# A nanobody against a *Rhodoplanes elegans* protein

The target was the C-type lysozyme inhibitor domain-containing protein from *Rhodoplanes elegans*.

Target sequence: MYITASAIVISLVVAAGAQEGQRLSCTGAMIEPTALAKTPQTIQVTVKSGNVSVDAGGKTTDARVVSNNTIQLKFEAGDLVGEYFHYTGQLFIIYPSGHLAQMTCSKK

Starting nanobody, numbered sequentially along the chain rather than by an antibody scheme: QVQLQESGGGLVQPGGSLRLSCAASGTISDIRPMGWYRQAPGKERELVASIFSGSKTYYAESVEGRFTISRDNVKNTLYLQMNSLKPEDTAMYYCRDYFSGSWGQGTQVTVSS

Modelled complex:
Amino acid sequence: MYITASAIVISLVVAAGAQEGQRLSCTGAMIEPTALAKTPQTIQVTVKSGNVSVDAGGKTTDARVVSNNTIQLKFEAGDLVGEYFHYTGQLFIIYPSGHLAQMTCSKK
Amino acid sequence: QVQLQESGGGLVQPGGSLRLSCAASGTISDIRPMGWYRQAPGKERELVASIFSGSKTYYAESVEGRFTISRDNVKNTLYLQMNSLKPEDTAMYYCRDYFSGSWGQGTQVTVSS
Repeated sequence: MYITASAIVISLVVAAGAQEGQRLSCTGAMIEPTALAKTPQTIQVTVKSGNVSVDAGGKTTDARVVSNNTIQLKFEAGDLVGEYFHYTGQLFIIYPSGHLAQMTCSKK
Repeated sequence: QVQLQESGGGLVQPGGSLRLSCAASGTISDIRPMGWYRQAPGKERELVASIFSGSKTYYAESVEGRFTISRDNVKNTLYLQMNSLKPEDTAMYYCRDYFSGSWGQGTQVTVSS
């Protein structure tokens, strides 16, 4: 938690979403749509210039930020839709194949 | 914590329609990723449809074009409109809140002549 020198005006009231360069190290499971089988998964998410970079299994996907506020970071690409919830550290990504990444993240 | 209650299932003839509802209660404030799943007798539970906060949706291939997931955030209710029902759609249908991992109790849909 970092409060600027202007803490009186922007203490906890203006905690606006994920910051440029924010990295999320995420662990959890990839869940199959048909049989709900779970496979361990790690994902790295980096916020940059109005986008996020999603790195899963050595493959990097750039996604457009749809919303970035105090509650959640939402992003999408044609191939995926993701939502990260700041207070719980949870990340959900649904892929065009129907796979669901259900993750817990820590901030780096 | 979220409590989920499904309703709207029943017995219907092939080609018929049903609308499933999933009432969510507890401290639900906002748009959450949620989905509908189903489990036919002797089969694994499978994803039917998902909805994300931006009204972005996913559908299993077997139901695309026939089923529509939607949500009323004022009523905290998730819906599944099921049209052109087929015997293969017979299953127990469950809603799930992905945020909490909670499941509803399920509602039975039976499509039979």

All structures and binding effects described here were computed, and none should be taken as an experimental finding.

## CDR1 and the base of CDR3

As a result of P33A, the first replacement, predicted affinity decreased sharply. In the starting design, Pro33 of CDR1 rested against the target's Phe85 and Phe92, whereas the alanine variant could not be placed on the target with confidence. Proline offers a nonpolar ring to aromatic neighbours and also restrains the backbone, so either property may have been missed. The starting design remained the incumbent, the best design so far and the basis for the next step.

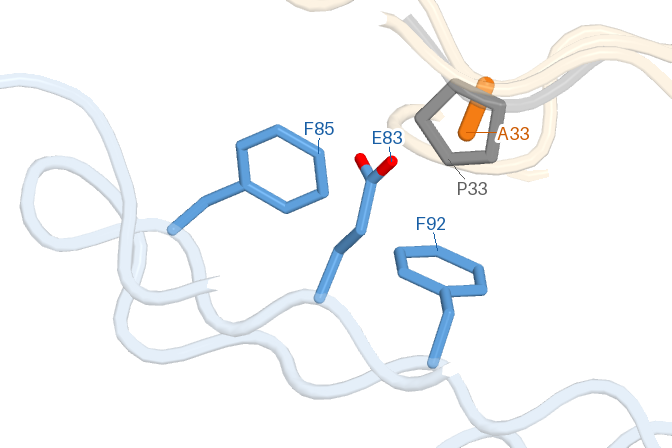
P33A is shown with target Glu83, Phe85 and Phe92, with the old side chain in gray, the new one in orange and target residues in blue. The close-ups each come from a single predicted structure, whose polar contacts are dashed; only those that persist from model to model count as bonds in the text.

R96K improved predicted binding, and this variant became the incumbent. Arg96, at the base of CDR3, had formed a hydrogen bond with target Gln102, which the lysine only grazed. Elsewhere, framework Arg45 gained a backbone-to-backbone hydrogen bond with target Ala35. The smaller cation may have let the framework settle more closely, since the local contacts alone did not explain the gain.

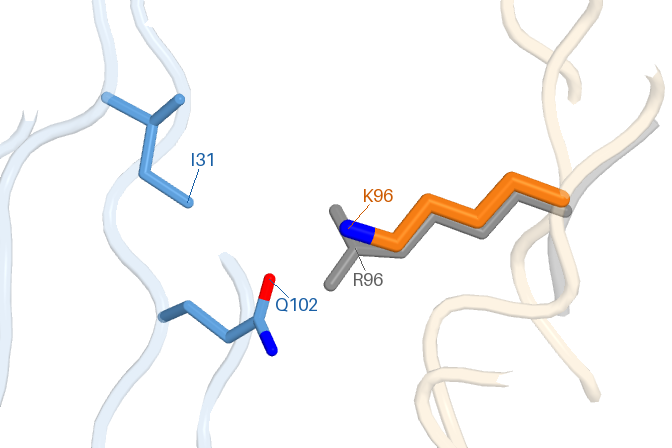
R96K is shown beside the target's Ile31 and Gln102.

## CDR2, CDR3 and the hydrophobic strands

In silico, the Y58F variant's affinity was on par with the incumbent's. Tyr58 in CDR2 lay against target Ile94, Ser97 and Gly98, and phenylalanine kept the same partners. These side chains differ only by a hydroxyl group, which therefore seemed to contribute little. The incumbent kept its tyrosine.

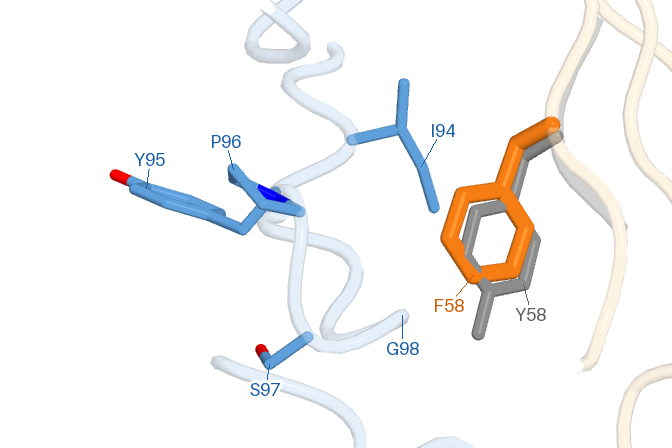
Y58F is shown with the target stretch from Ile94 to Gly98.

The effect of F99I on predicted binding was favorable, and the replacement was carried forward. Phe99 in CDR3 had contacted target Phe85, Thr88 and Gln90. Isoleucine packed against Phe85 and Phe92, while its backbone preserved the hydrogen bond to Gln90. The compact, branched side chain thus traded polar neighbours for an aromatic one, plausibly a better hydrophobic match. The gain came even though the binder's Ile31 lost contact with target Phe85.

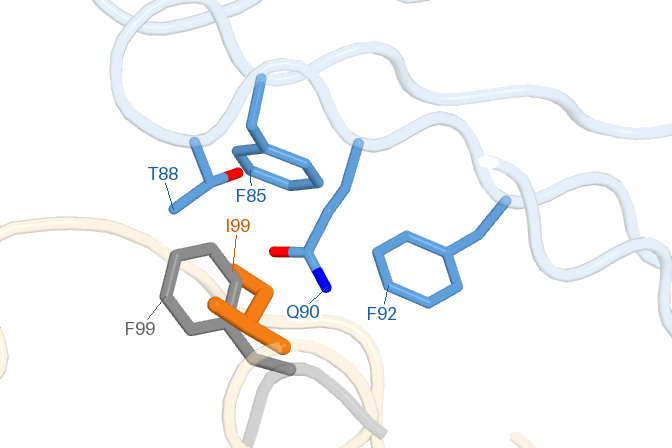
F99I is shown among target Phe85, Thr88, Gln90 and Phe92.

F52L was worth a look, because it severely impaired modelled binding. Phe52 in CDR2 had spanned target Val81, Glu83, Phe92 and Ile94, and leucine retained all of these except Phe92. Being hydrophobic was apparently not enough here: the reach and flat face of the ring probably mattered too. The replacement was dropped.

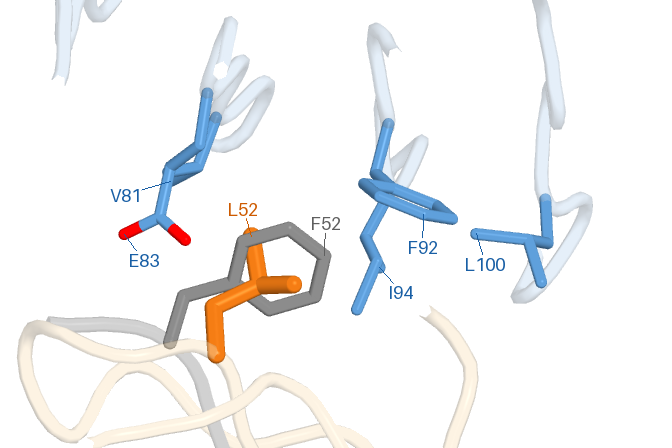
F52L is shown with target Val81, Glu83, Phe92, Ile94 and Leu100.

When Y58N was introduced into the incumbent, predicted binding declined steeply. Asparagine still touched target Ile94 and made hydrogen bonds to the backbone of Tyr95 and Pro96, but it gave up the tyrosine's packing against Ser97 and Gly98. Polar groups must shed water before bonding to each other, so new hydrogen bonds need not repay lost packing. Together with Y58F, this step suggested that the ring was the useful part of the binder's Tyr58, which stayed.

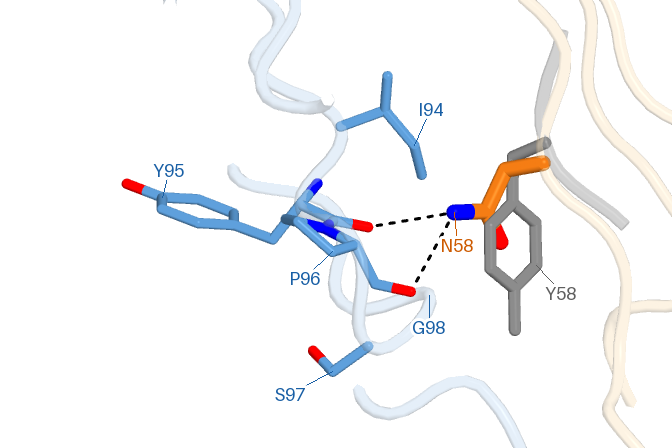
Y58N is shown alongside target Ile94, Tyr95, Pro96, Ser97 and Gly98.

## CDR2 and the polar patch around target Lys74

As a result of K56D, computed affinity increased, and the variant became the incumbent. Lys56 in CDR2 had simply leaned on target Val81. Aspartate kept that contact and added a salt bridge to target Lys74, although it also sat near the negatively charged Glu76. The attraction to the lysine probably outweighed the repulsion from the glutamate.

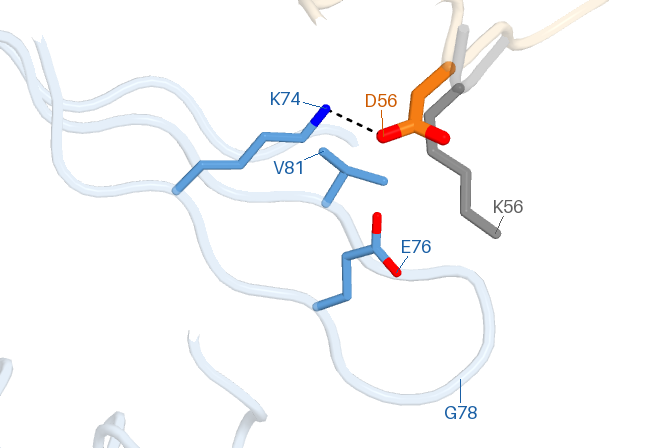
K56D is shown with target Lys74, Glu76, Gly78 and Val81.

S53Y greatly weakened predicted binding and was discarded. The side chain of the binder's Ser53 had made hydrogen bonds with target Gln72, Lys74 and Glu83. With tyrosine, the bonds from the binder backbone to Lys74 and Glu83 survived, but the side chain merely rested on Gln72. Both residues carry a hydroxyl, yet tyrosine holds it much farther from the backbone, presumably too far to join this network.

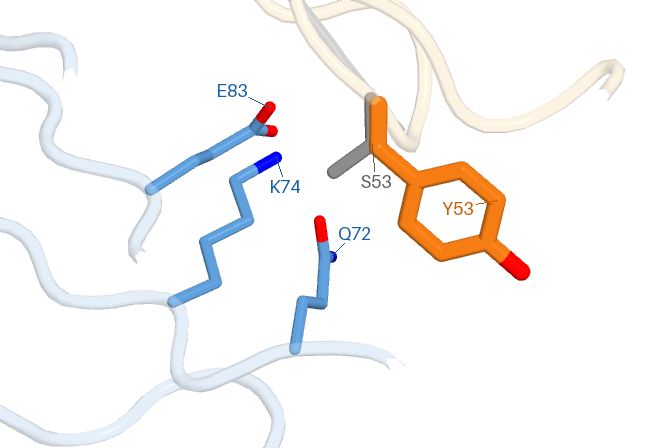
S53Y is shown beside target Gln72, Lys74 and Glu83.

## CDR1 and CDR3 around target Ile71, Phe85 and Phe92

In silico, the P33H variant's affinity fell far below the incumbent's. Where the binder's proline had nestled against target Phe85 and Phe92, histidine left no reliable binding arrangement to inspect. Neither a smaller residue nor a larger, more polar ring had substituted for proline, which pointed to a need for its particular shape or rigidity. Proline was retained.

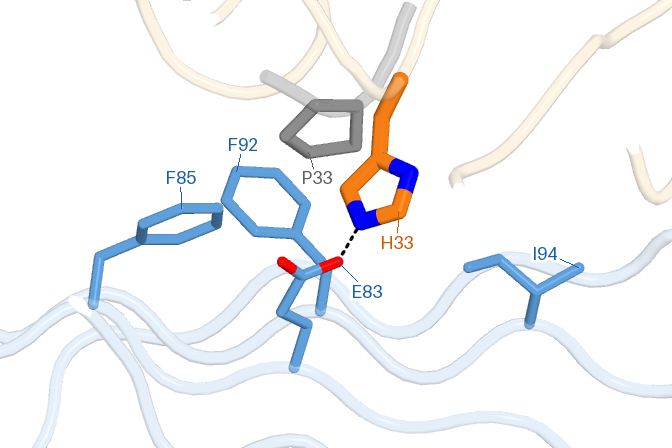
P33H is shown with target Glu83, Phe85, Phe92 and Ile94.

The effect of I31F on modelled binding was neutral. In the incumbent, Ile31 of CDR1 touched target Ile71 and Gln72, while phenylalanine touched only Ile71. The larger side chain found no new partner, and losing Gln72 carried no evident cost. The incumbent was unchanged.

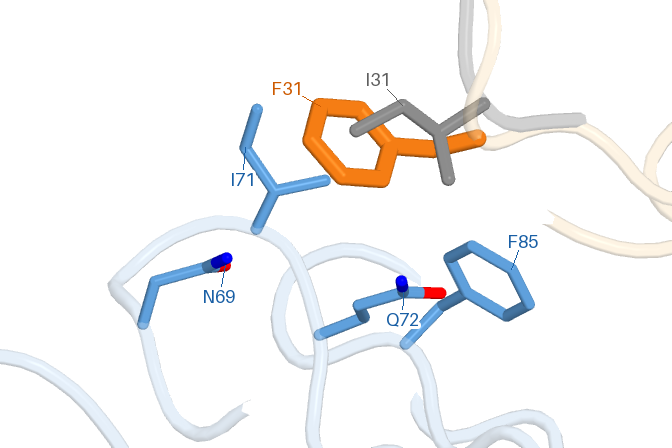
I31F is shown near target Asn69, Ile71, Gln72 and Phe85.

I31L deserved a look, because it hardly moved predicted binding either. Leucine, an isomer of isoleucine that branches farther from the backbone, likewise kept target Ile71 and let go of Gln72. The exact shape of this side chain seemed unimportant, and the replacement was not adopted.

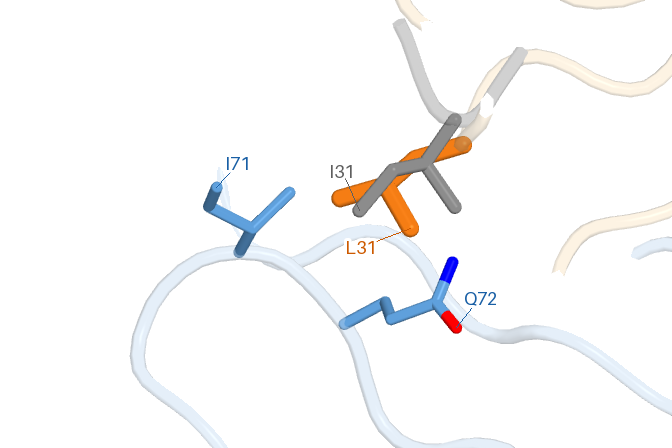
I31L is shown with target Ile71 and Gln72.

When Y98D was introduced into the incumbent, computed binding declined drastically. Tyr98 in CDR3 had covered target Phe92 and Leu100, and the aspartate variant yielded no trustworthy model of the complex. A short, charged side chain is costly to bury against nonpolar residues and cannot supply a ring's surface, which was the likely cause. The tyrosine stayed.

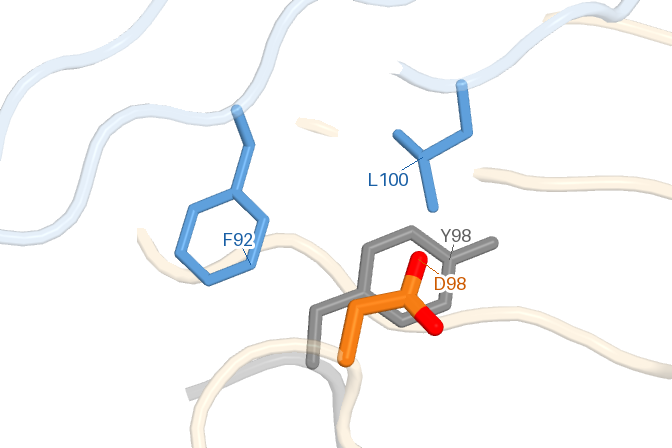
Y98D is shown with target Phe92 and Leu100, the variant laid onto the incumbent's pose.

With S29N, predicted affinity held about level. Ser29 in CDR1 had only brushed target Ile71, and asparagine made no consistent contact with the target. A position at the rim of the interface probably had little to lose from exchanging one small polar residue for another. Serine was kept.

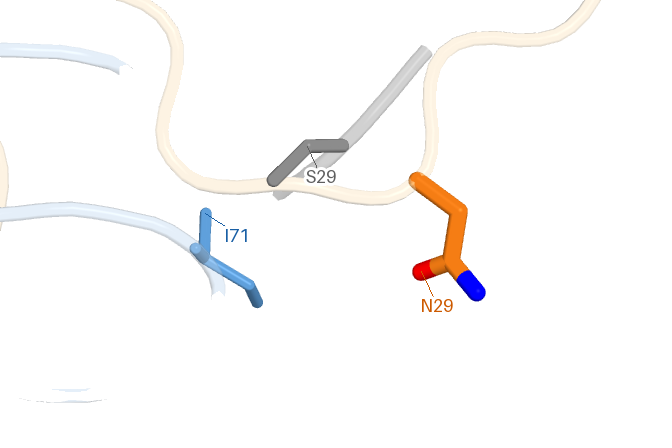
S29N is shown near target Ile71.

I31W had no clear effect on modelled binding. Compared with the binder's isoleucine, tryptophan retained target Ile71 and exchanged Gln72 for Phe85. Even the largest side chain was accommodated, which suggested open space around the position, but reaching an aromatic partner brought no net benefit. The incumbent stood.

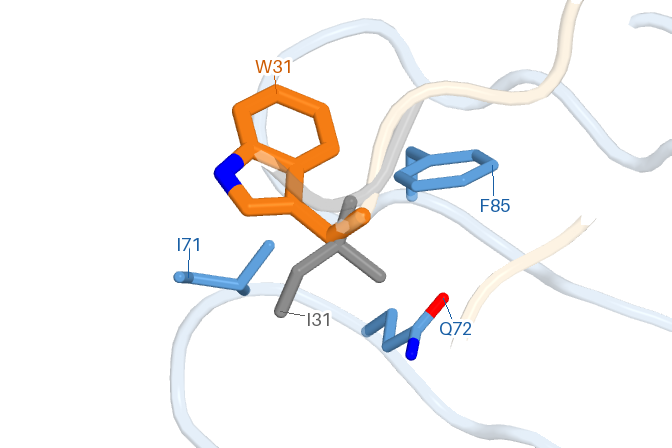
I31W is shown with target Ile71, Gln72 and Phe85.

In silico, the I99F variant's affinity declined relative to the incumbent's. This step restored the original CDR3 residue, which again met target Phe85, Thr88 and Gln90 and lost the isoleucine's contact with Phe92. The backbone hydrogen bond to Gln90 persisted, and an added contact between framework Glu46 and target Thr34 did not compensate. The preference for isoleucine therefore held with Asp56 present in the binder, and Ile99 remained.

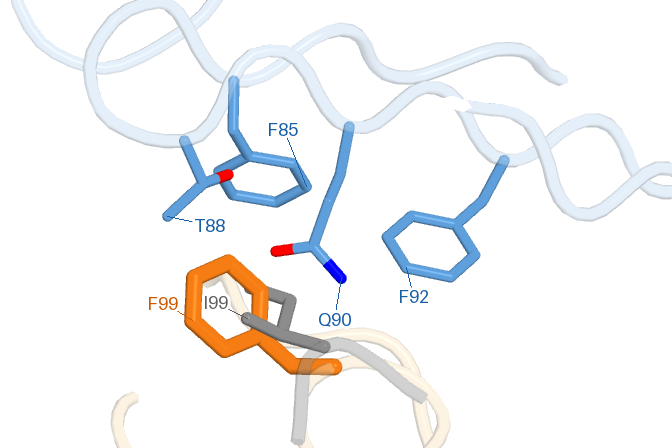
I99F is shown among target Phe85, Thr88, Gln90 and Phe92.

The effect of I31V on predicted binding was neutral, and isoleucine was kept. The shorter valine withdrew from close packing with target Ile71 and Gln72, only skimming those residues along with Glu83 and Phe85. Since shrinking, reshaping and enlarging the side chain all gave similar results, binder position 31 probably bore little of the interaction.

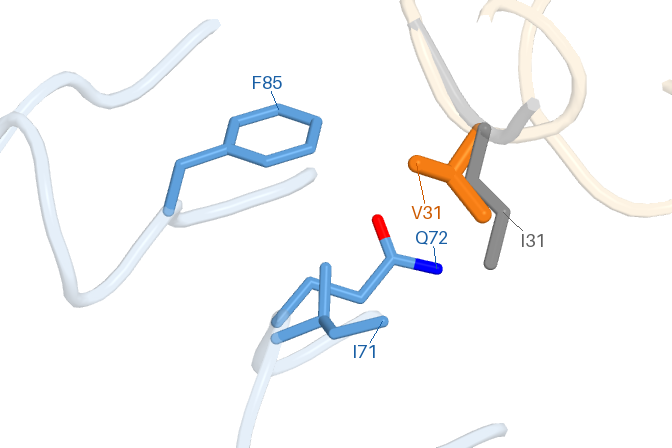
I31V is shown beside target Ile71, Gln72 and Phe85.

## The interface as a whole

The best design overall was K56D+R96K+F99I. Its predicted binding was far better than that of the starting nanobody, and its interface was modelled with confidence.

Final sequence: QVQLQESGGGLVQPGGSLRLSCAASGTISDIRPMGWYRQAPGKERELVASIFSGSDTYYAESVEGRFTISRDNVKNTLYLQMNSLKPEDTAMYYCKDYISGSWGQGTQVTVSS

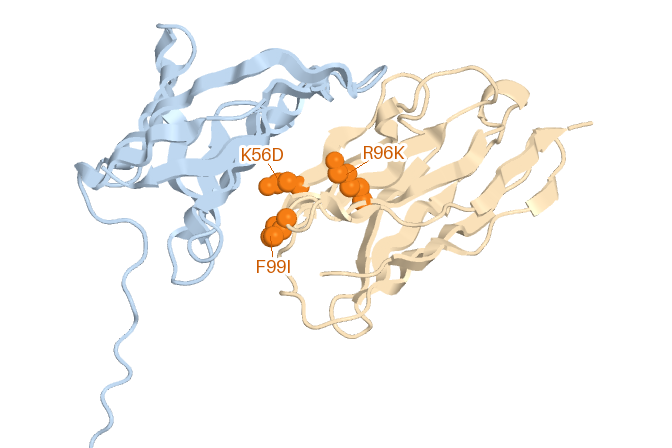
The whole final complex is shown with the target in pale blue, the binder in pale orange and the side chains of K56D+R96K+F99I as orange spheres.

The predictions favored a binder that covered the target's hydrophobic strands, especially Phe85, Phe92, Ile94 and Leu100, with closely fitting shapes. On the binder, this meant proline at 33, phenylalanine at 52, tyrosine or phenylalanine at 58, tyrosine at 98, and isoleucine rather than phenylalanine at 99. Target Phe92 appeared central, since all three CDRs converged on it.

At the polar patch, the models favored a small hydrogen-bonding serine at binder position 53 and an aspartate at 56 to pair with target Lys74. Lysine was preferred to arginine at 96, possibly for an indirect reason. Framework Tyr37, Glu44, Arg45, Leu47 and Trp103 held the target segment from Pro33 to Leu36 through packing and backbone hydrogen bonds, although no step tested their importance.

Binder position 31 accepted every hydrophobic residue tried, and 29 accepted asparagine, in each case without predicted gain. The changes to avoid, according to the predictions, were replacing the binder's Pro33, removing the aromatic rings at 52 or 58, putting bulk at 53, and exchanging the ring at 98 for a short acidic side chain.